The site on this bacterial PTS EIIA type-4 domain-containing protein posed a mixed chemical problem. Its largely helical surface set leucines, isoleucines and a methionine alongside lysines and glutamates, so a binder had to cover nonpolar side chains while accommodating charges of both signs. All structures and effects on binding described here were predicted by computation, not measured.

Target sequence: MKYGIVIAHGPLGDAFLKAAKSIMGTDEGLFPLSVTDMSLQEIESRLTSIVNEPCDDVEGIIVMACLRGGSSWNVSAAVAKDRPHVRLVSGLNLAMLLTFLLKRDILSLDELVEEMKKEAAKGITSLQLAG

Starting design, an 89-residue minibinder: HRLSEEQLRKLARTFIRAITHSLANARAADGDGAFLRDAAMWILRQFLDLLDDVEAEGQKRAARRQKRALRERAAEVFSPEEIEEVFDQ

Predicted starting complex, target first:
């Protein structure tokens, strides 16, 4: 199974998991990581603990961040560096998360990241007005 | 990269389970029902898009079989207008 870590401010990570569970019936393999009251060292420690979990059924781990850049992104990138089973993606929205859950059992880690990025962007549109 | 028939059946089970769960939850929800029906429709569209890609990549018989099965199952829970919008776009 591929695991997902949702890094977000305040209650946003838990809200993502709640929505996913309401829609999909499961949040198995999803871990929320709220950065609001965590130091960067705490974030690094939590991520490192999750990605180093000695479990033979872990096929890969995708860290999903809402925003690109900043200190929490940089810490997450450092944890993912040199770990071939870990990927980091930004621009998290509901479409990205649902795509992860729907396709994680079939796609390779790299294929899944590309598919998640594609589906997250696909619905970013605006109404075109005549005239 | 071709998907085996077993992989396609696994995807179908995952997508159909998700659609069924979201719709069941929509019926139980007091204020969230429309959103959960919209989510079920979104998942249906994602599976159709996947099957269209599988067909375009050369697995036409397998993709068409899954599309027919999916349309029959979707017609049990979605309106004819919703089915037409998704399948006959």
């Amino acid at each position: 199974m591929k695991y997902g870590i949702v890094i977000a401010h305040g209650p946003l990570g838990d809200a993502f998991l709640k929505a996913a569970k309401s829609i999909m019936g499961t949040d198995e393999g999803l871990f929320p990581l709220s950065v609001t009251d965590m130091s960067l060292q705490e974030i690094e420690s939590r991520l490192t603990s999750i990605v180093n979990e000695p479990c033979d059924d872990v096929e890969g781990i995708i860290v999903m961040a809402c925003l690109r850049g900043g200190s929490s992104w940089n810490v997450s990138a450092a944890v993912a560096k040199d770990r071939p089973h870990v990927r980091l993606v930004s621009g998290l929205n509901l479409a990205m998360l649902l795509t992860f859950l729907l396709k994680r059992d079939i796609l390779s880690l790299d294929e899944l990241v590309e598919e998640m990025k594609k589906e997250a962007a696909k619905g970013i549109t605006s109404l075109q007005l005549a005239g | 990269h071709r998907l085996s028939e077993e992989q396609l059946r696994k995807l179908a089970r995952t997508f159909i389970r998700a659609i069924t769960h979201s719709l069941a939850n929509a019926r139980a929800a007091d204020g969230d029902g429309a959103f959960l029906r919209d989510a079920a429709m979104w998942i249906l569209r994602q599976f159709l898009d996947l099957l269209d890609d599988v067909e375009a990549e050369g697995q036409k018989r397998a993709a068409r079989r899954q599309k027919r099965a999916l349309r029959e199952r979707a017609a049990e829970v979605f309106s004819p207008e919703e089915i037409e919008e998704v399948f006959d776009q």

The binder met the target through its first two helices. Below, target residues are labelled as such, and all others belong to the binder. Each mutant was built on the best design so far and compared with it.

## Mutant 1: Q7F/F15M/N25Y/A39Y

In helix 1, Q7 lay against target I106, F15 against target L102, and N25 hydrogen-bonded to the backbone of target S22. A39, in helix 2, touched target I23. The combination was predicted to be strongly deleterious, with no reliable binding pose. The new aromatic rings may have crowded the interface, but no single mutation could be blamed.

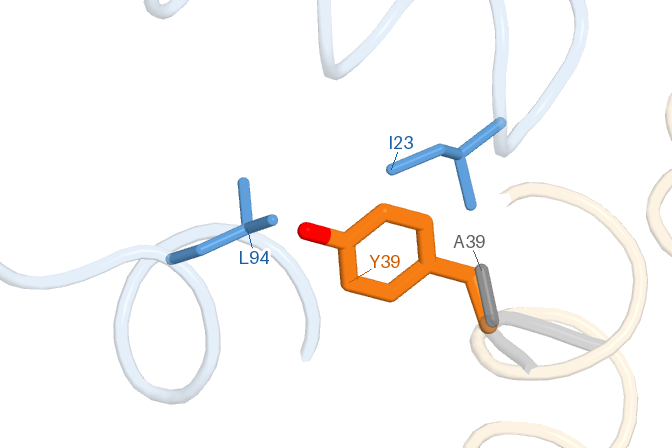
A39Y near target I23 and L94, with the old side chain gray, the new one orange and target residues blue. In every panel, a dashed line is a polar contact in that particular model; only those that persist from model to model count as bonds in the text.

## Mutant 2: L11F/A18S/D53N

L11 and A18, both in helix 1, rested on target I106 and M24 respectively, while D53 in helix 2 had no steady partner. Predicted binding was far weaker, and the binder could not be placed with confidence. A bulkier ring at 11 or a hydroxyl at 18 may have disturbed the nonpolar packing.

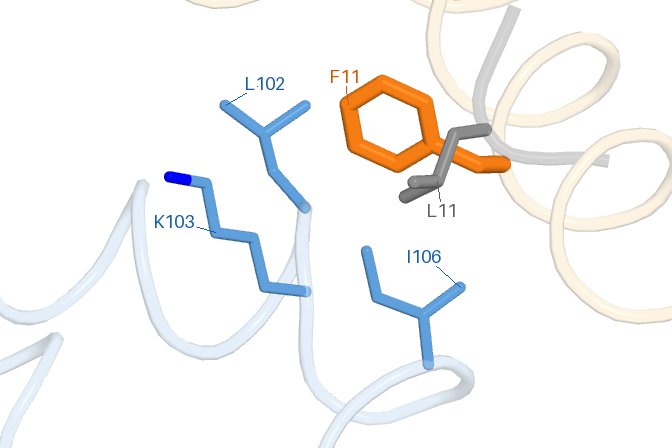
L11F near target L102, K103 and I106.

## Mutant 3: L36M

L36, in helix 2, packed against target S22 and I23. Methionine here was predicted to be deleterious. It kept both partners, but binder S22 traded its packing on target I23 for a hydrogen bond to that residue's backbone, and Q7 lost target I106. Branched leucine probably fitted better than the flexible, unbranched replacement.

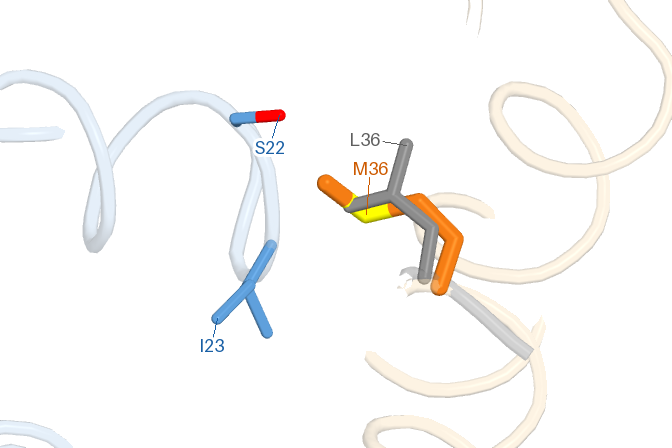
L36M beside target S22 and I23.

## Mutant 4: L11E/L36H/D49N

These mutations replaced the leucines covering target I106, S22 and I23, along with D49, which formed a salt bridge from helix 2 to target K122. Predicted binding fell sharply, and no dependable pose emerged. Making nonpolar contacts polar while removing a charge pair could have been costly in several ways.

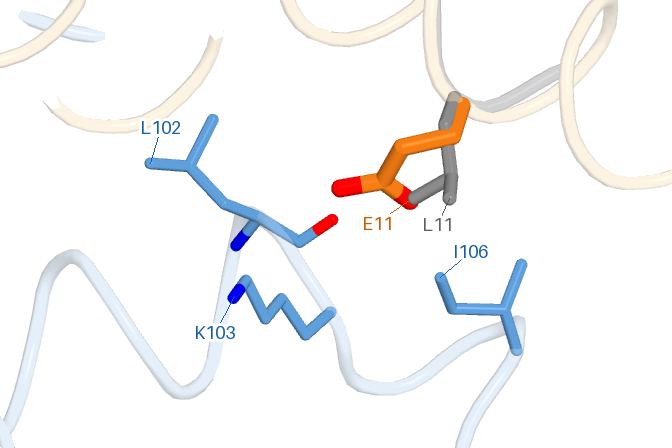
L11E near target L102, K103 and I106.

## Mutant 5: H1P/F35W/A39F/Q46I

H1, in the N-terminal loop, grazed target E111, and Q46 in helix 2 grazed target E119. F35, also in helix 2, packed on target I23 and L94, with A39 sharing target I23. The predicted effect was severely deleterious, leaving the pose uncertain. Enlarging side chains one helical turn apart may have overfilled the space around target I23.

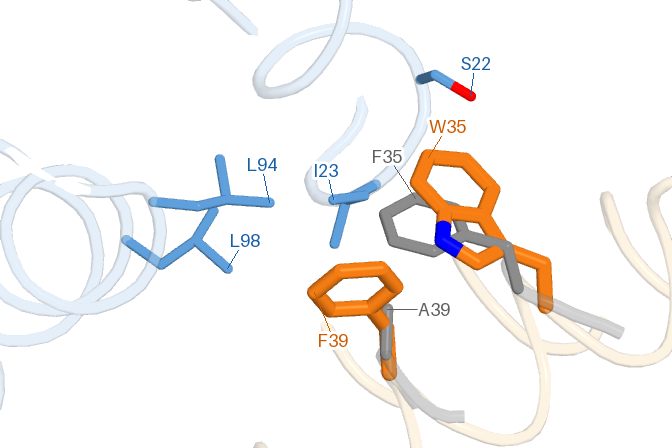
A39F and F35W near target S22, I23, L94 and L98.

## Mutant 6: K60R

K60 sat in helix 3 without a steady target contact. The mutation was predicted to be neutral and was not kept. Arginine likewise found no partner, as might be expected of a charge-preserving swap away from the interface.

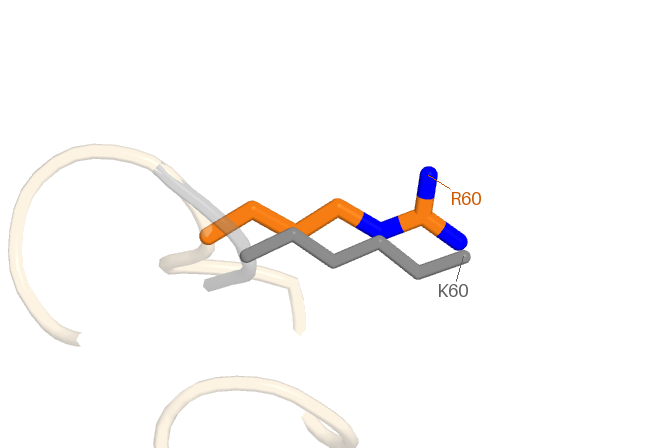
K60R, with no target residue close enough to be drawn.

## Mutant 7: L36N

Asparagine replaced the leucine lying on target S22 and I23. Predicted binding was weaker. N36 hydrogen-bonded to target S22, and H21 gained a hydrogen bond to the backbone of target G25, but position 36 no longer packed on target I23. The polar gains apparently did not repay the loss of leucine's close nonpolar fit.

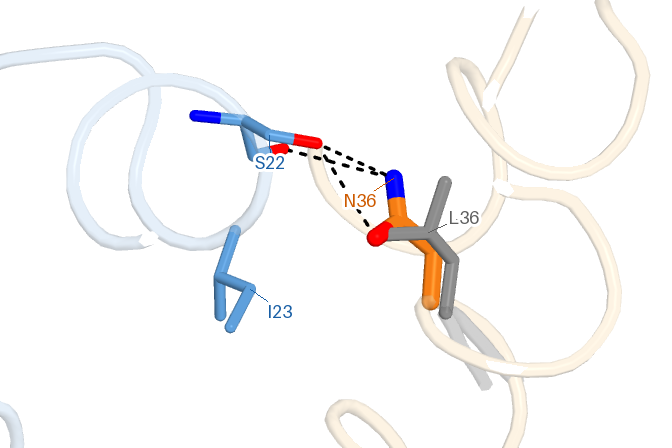
L36N beside target S22 and I23.

## Mutant 8: K10W/S22F/Q46R

In helix 1, K10 leaned on target D105 and I106, and binder S22 on target I23. Q46 only brushed target E119. Together the mutations were predicted to be highly deleterious, and no trustworthy pose was found. Phenylalanine may have been too large for serine's place, though the three effects could not be separated.

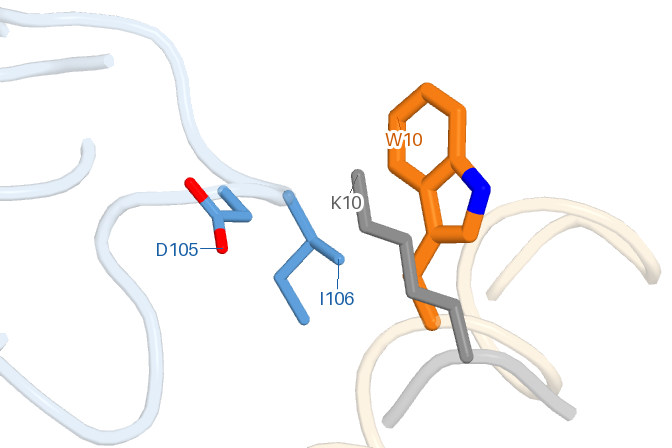
K10W near target D105 and I106.

## Mutant 9: L11M/F15A/S22P/F35W

L11 had touched target I106, F15 target L102, binder S22 target I23, and F35 target I23 and L94. Predicted binding was much weaker, without a well-defined pose. Alanine removed a large packing surface, and proline, which lacks a backbone NH, may have distorted helix 1.

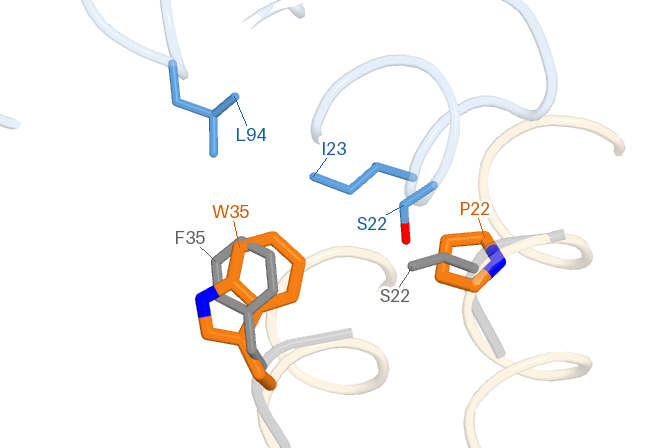
F35W and S22P near target S22, I23 and L94.

## Mutant 10: Q7M/A18E/F35V/I43Y

Q7 contacted target I106, A18 target M24, F35 target I23 and L94, and I43, in helix 2, target L102. This set was predicted to be strongly deleterious, and the complex could not be modelled reliably. Possible causes included a charge pressed against target M24, a cavity at 35 and excess bulk at 43.

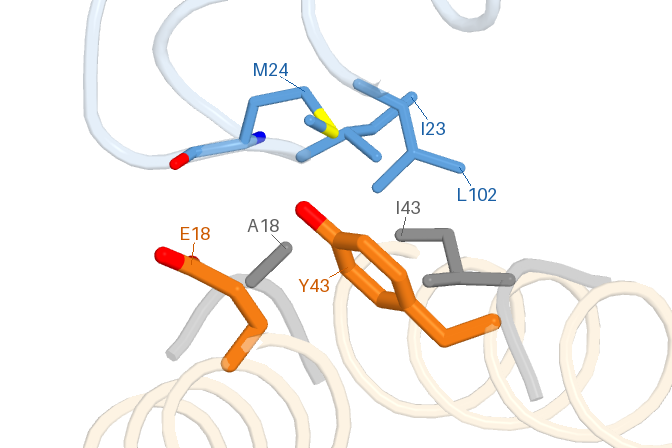
I43Y and A18E near target I23, M24 and L102.

## Mutant 11: F15I/F35W/A39E/Q46N

F15 covered target L102, F35 target I23 and L94, and A39 target I23, while Q46 just reached target E119. Predicted binding dropped steeply, and the pose was unresolved. Like the aromatic rings tried at 39, glutamate may have needed more room than alanine's site offered, and burying its charge would add a further cost.

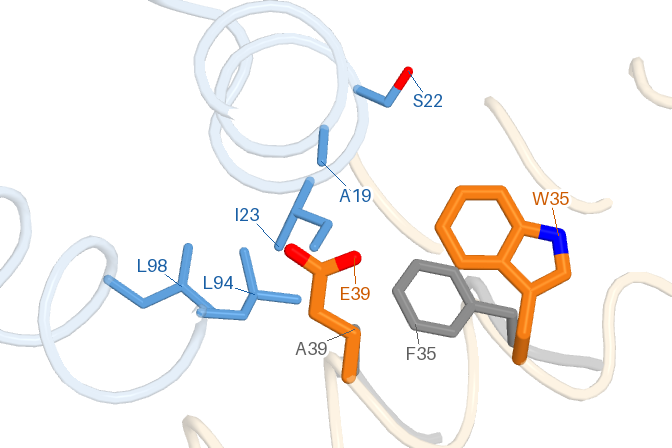
F35W and A39E near target A19, S22, I23, L94 and L98, with the mutant laid onto the earlier design's pose.

## Mutant 12: N25K/I43L/Q46R

N25 hydrogen-bonded to the backbone of target S22, I43 packed on target L102, and Q46 made marginal contact with target E119. The combination was predicted to be beneficial and became the best design so far.

K25 packed against and hydrogen-bonded to target S22, L43 retained target L102, and R46 formed a salt bridge with target E119, despite the like charge of target K122 nearby. K10 lost target D105. The new charge pair plausibly helped, but it was not tested alone. Q46R had also appeared in mutant 8, suggesting that the trouble there lay with its companions.

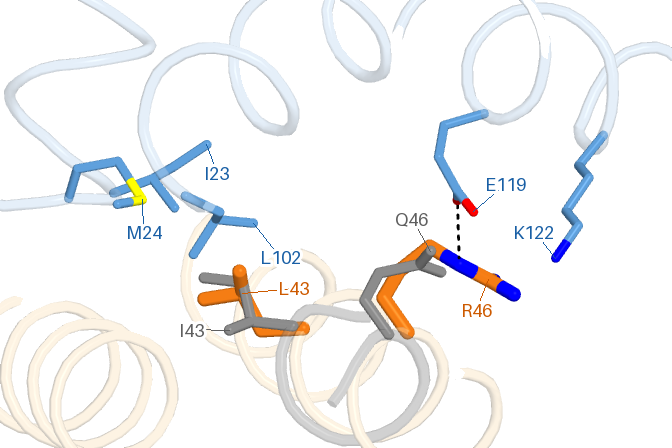
I43L and Q46R near target I23, M24, L102, E119 and K122.

## Mutant 13: F15Y

The ring of F15 rested on target L102. With tyrosine, predicted binding was stronger, and the mutation was carried forward. Y15 kept the same partner and showed no new hydrogen bond to the target, so the contacts did not explain the gain. Unlike the methionine, alanine and isoleucine tried earlier in combinations, it preserved the aromatic ring.

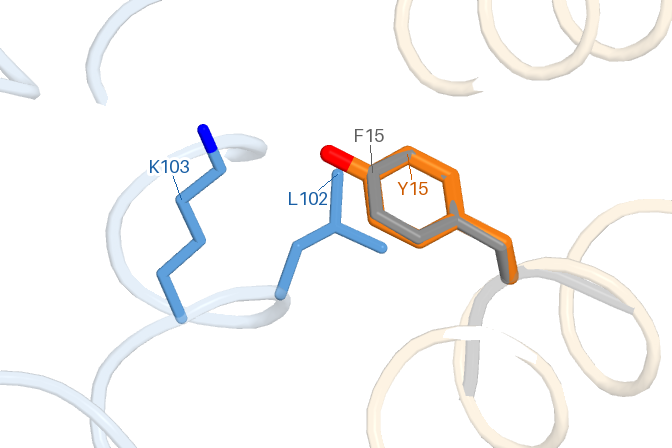
F15Y beside target L102 and K103.

## Mutant 14: H1R/Q7E/D53E/A75E

By now H1 packed on target L107 and hydrogen-bonded to target E111. Q7 touched target I106, while D53 and the helix 3 residue A75 had no steady partners. The mutant was predicted to be beneficial, and all four mutations were kept.

R1 packed against target E111, formed a salt bridge with it, and hydrogen-bonded to the backbone of target I106. E53, one methylene longer than aspartate, reached target K118 to form a salt bridge. E7 stayed on target I106, and E75 made no steady contact. Better charge pairing was the likely benefit, although no mutation was isolated.

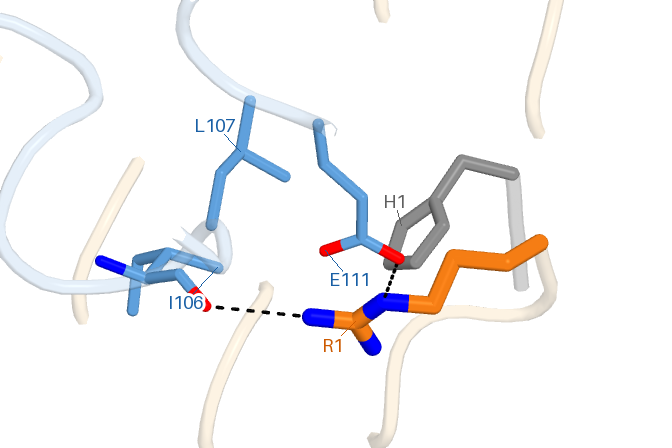
H1R near target I106, L107 and E111.

## Mutant 15: L3Y/K25M/E53N

L3, in the N-terminal loop, skimmed target I106, K25 packed on target S22, and E53 paired with target K118. Predicted binding was essentially unchanged, so the mutant was set aside.

Y3 packed on target I106 and L107, and R1 also gained target L107. However, M25 hardly reached target S22 and N53 lost the salt bridge. R1 and H21 lost their hydrogen bonds to the backbones of target I106 and G25, and L11 lost a contact with target K103. Gains and losses may have cancelled.

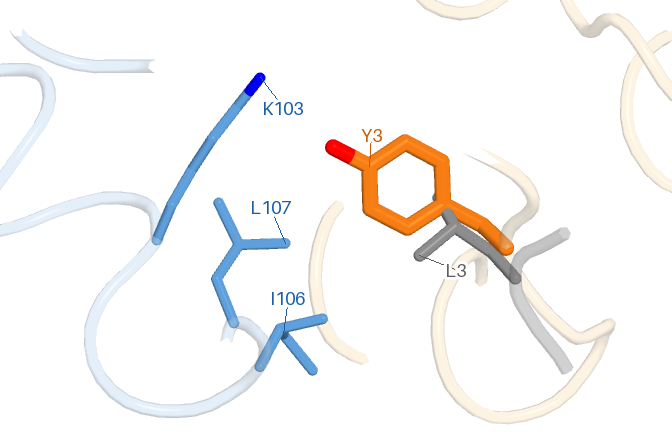
L3Y near target K103, I106 and L107.

## Mutant 16: R1Y/L36G/R46K/E53R

R1, R46 and E53 formed salt bridges with target E111, E119 and K118 respectively, and L36 covered target S22 and I23. The predicted effect was strongly deleterious, and the mutant was discarded.

Y1 hydrogen-bonded to target K103 and E115 and packed on target L107, E111 and E115, while K46 kept the bridge to target E119. But G36 made no steady contact, R53 put a positive charge beside target K118, and D49 lost its bridge to target K122. Lost packing and poorer charge matching probably outweighed the new contacts.

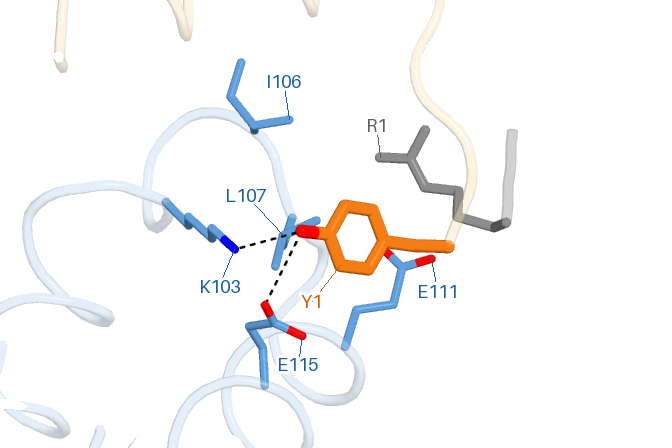
R1Y near target K103, I106, L107, E111 and E115.

## What the target wanted from a binder

The best design overall was mutant 14, which carried H1R/Q7E/F15Y/N25K/I43L/Q46R/D53E/A75E. It had a confidently modelled interface, and its predicted binding was far stronger than that of the starting design.

Final sequence: RRLSEEELRKLARTYIRAITHSLAKARAADGDGAFLRDAAMWLLRRFLDLLDEVEAEGQKRAARRQKRALRERAEEVFSPEEIEEVFDQ

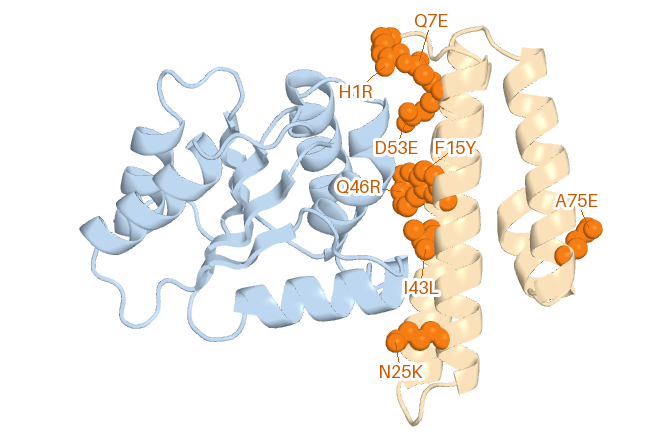
The final complex, with the target pale blue, the binder pale orange and side chains that differ from the start shown as orange spheres.

The predictions favored a closely fitted, largely nonpolar center. L11 covered target K103 and I106, while T14, Y15 and L43 gathered on target L102. F35 and L36 packed around target I23, and W42 lay on target A95 and L98. Small side chains filled the remaining spaces, with A18 on target M24 and binder S22 and A39 on target I23. Single mutations gave the clearest evidence, favoring tyrosine over phenylalanine at 15, and leucine over methionine or asparagine at 36.

Around this center, the predictions favored complementary charges: R1 for target E111, R46 for target E119, D49 for target K122 and E53 for target K118. H21 added hydrogen bonds to the backbone of target S22 and G25. Support for these residues came from contacts and combined mutations rather than individual tests.

The predictions argued against giving up leucine at 36. More tentatively, because these changes came only in groups, they disfavored bulk or charge at 18 and 39, a large ring or proline at 22, replacing L11 or F35, losing the ring at 15, and placing a positive charge opposite target K118.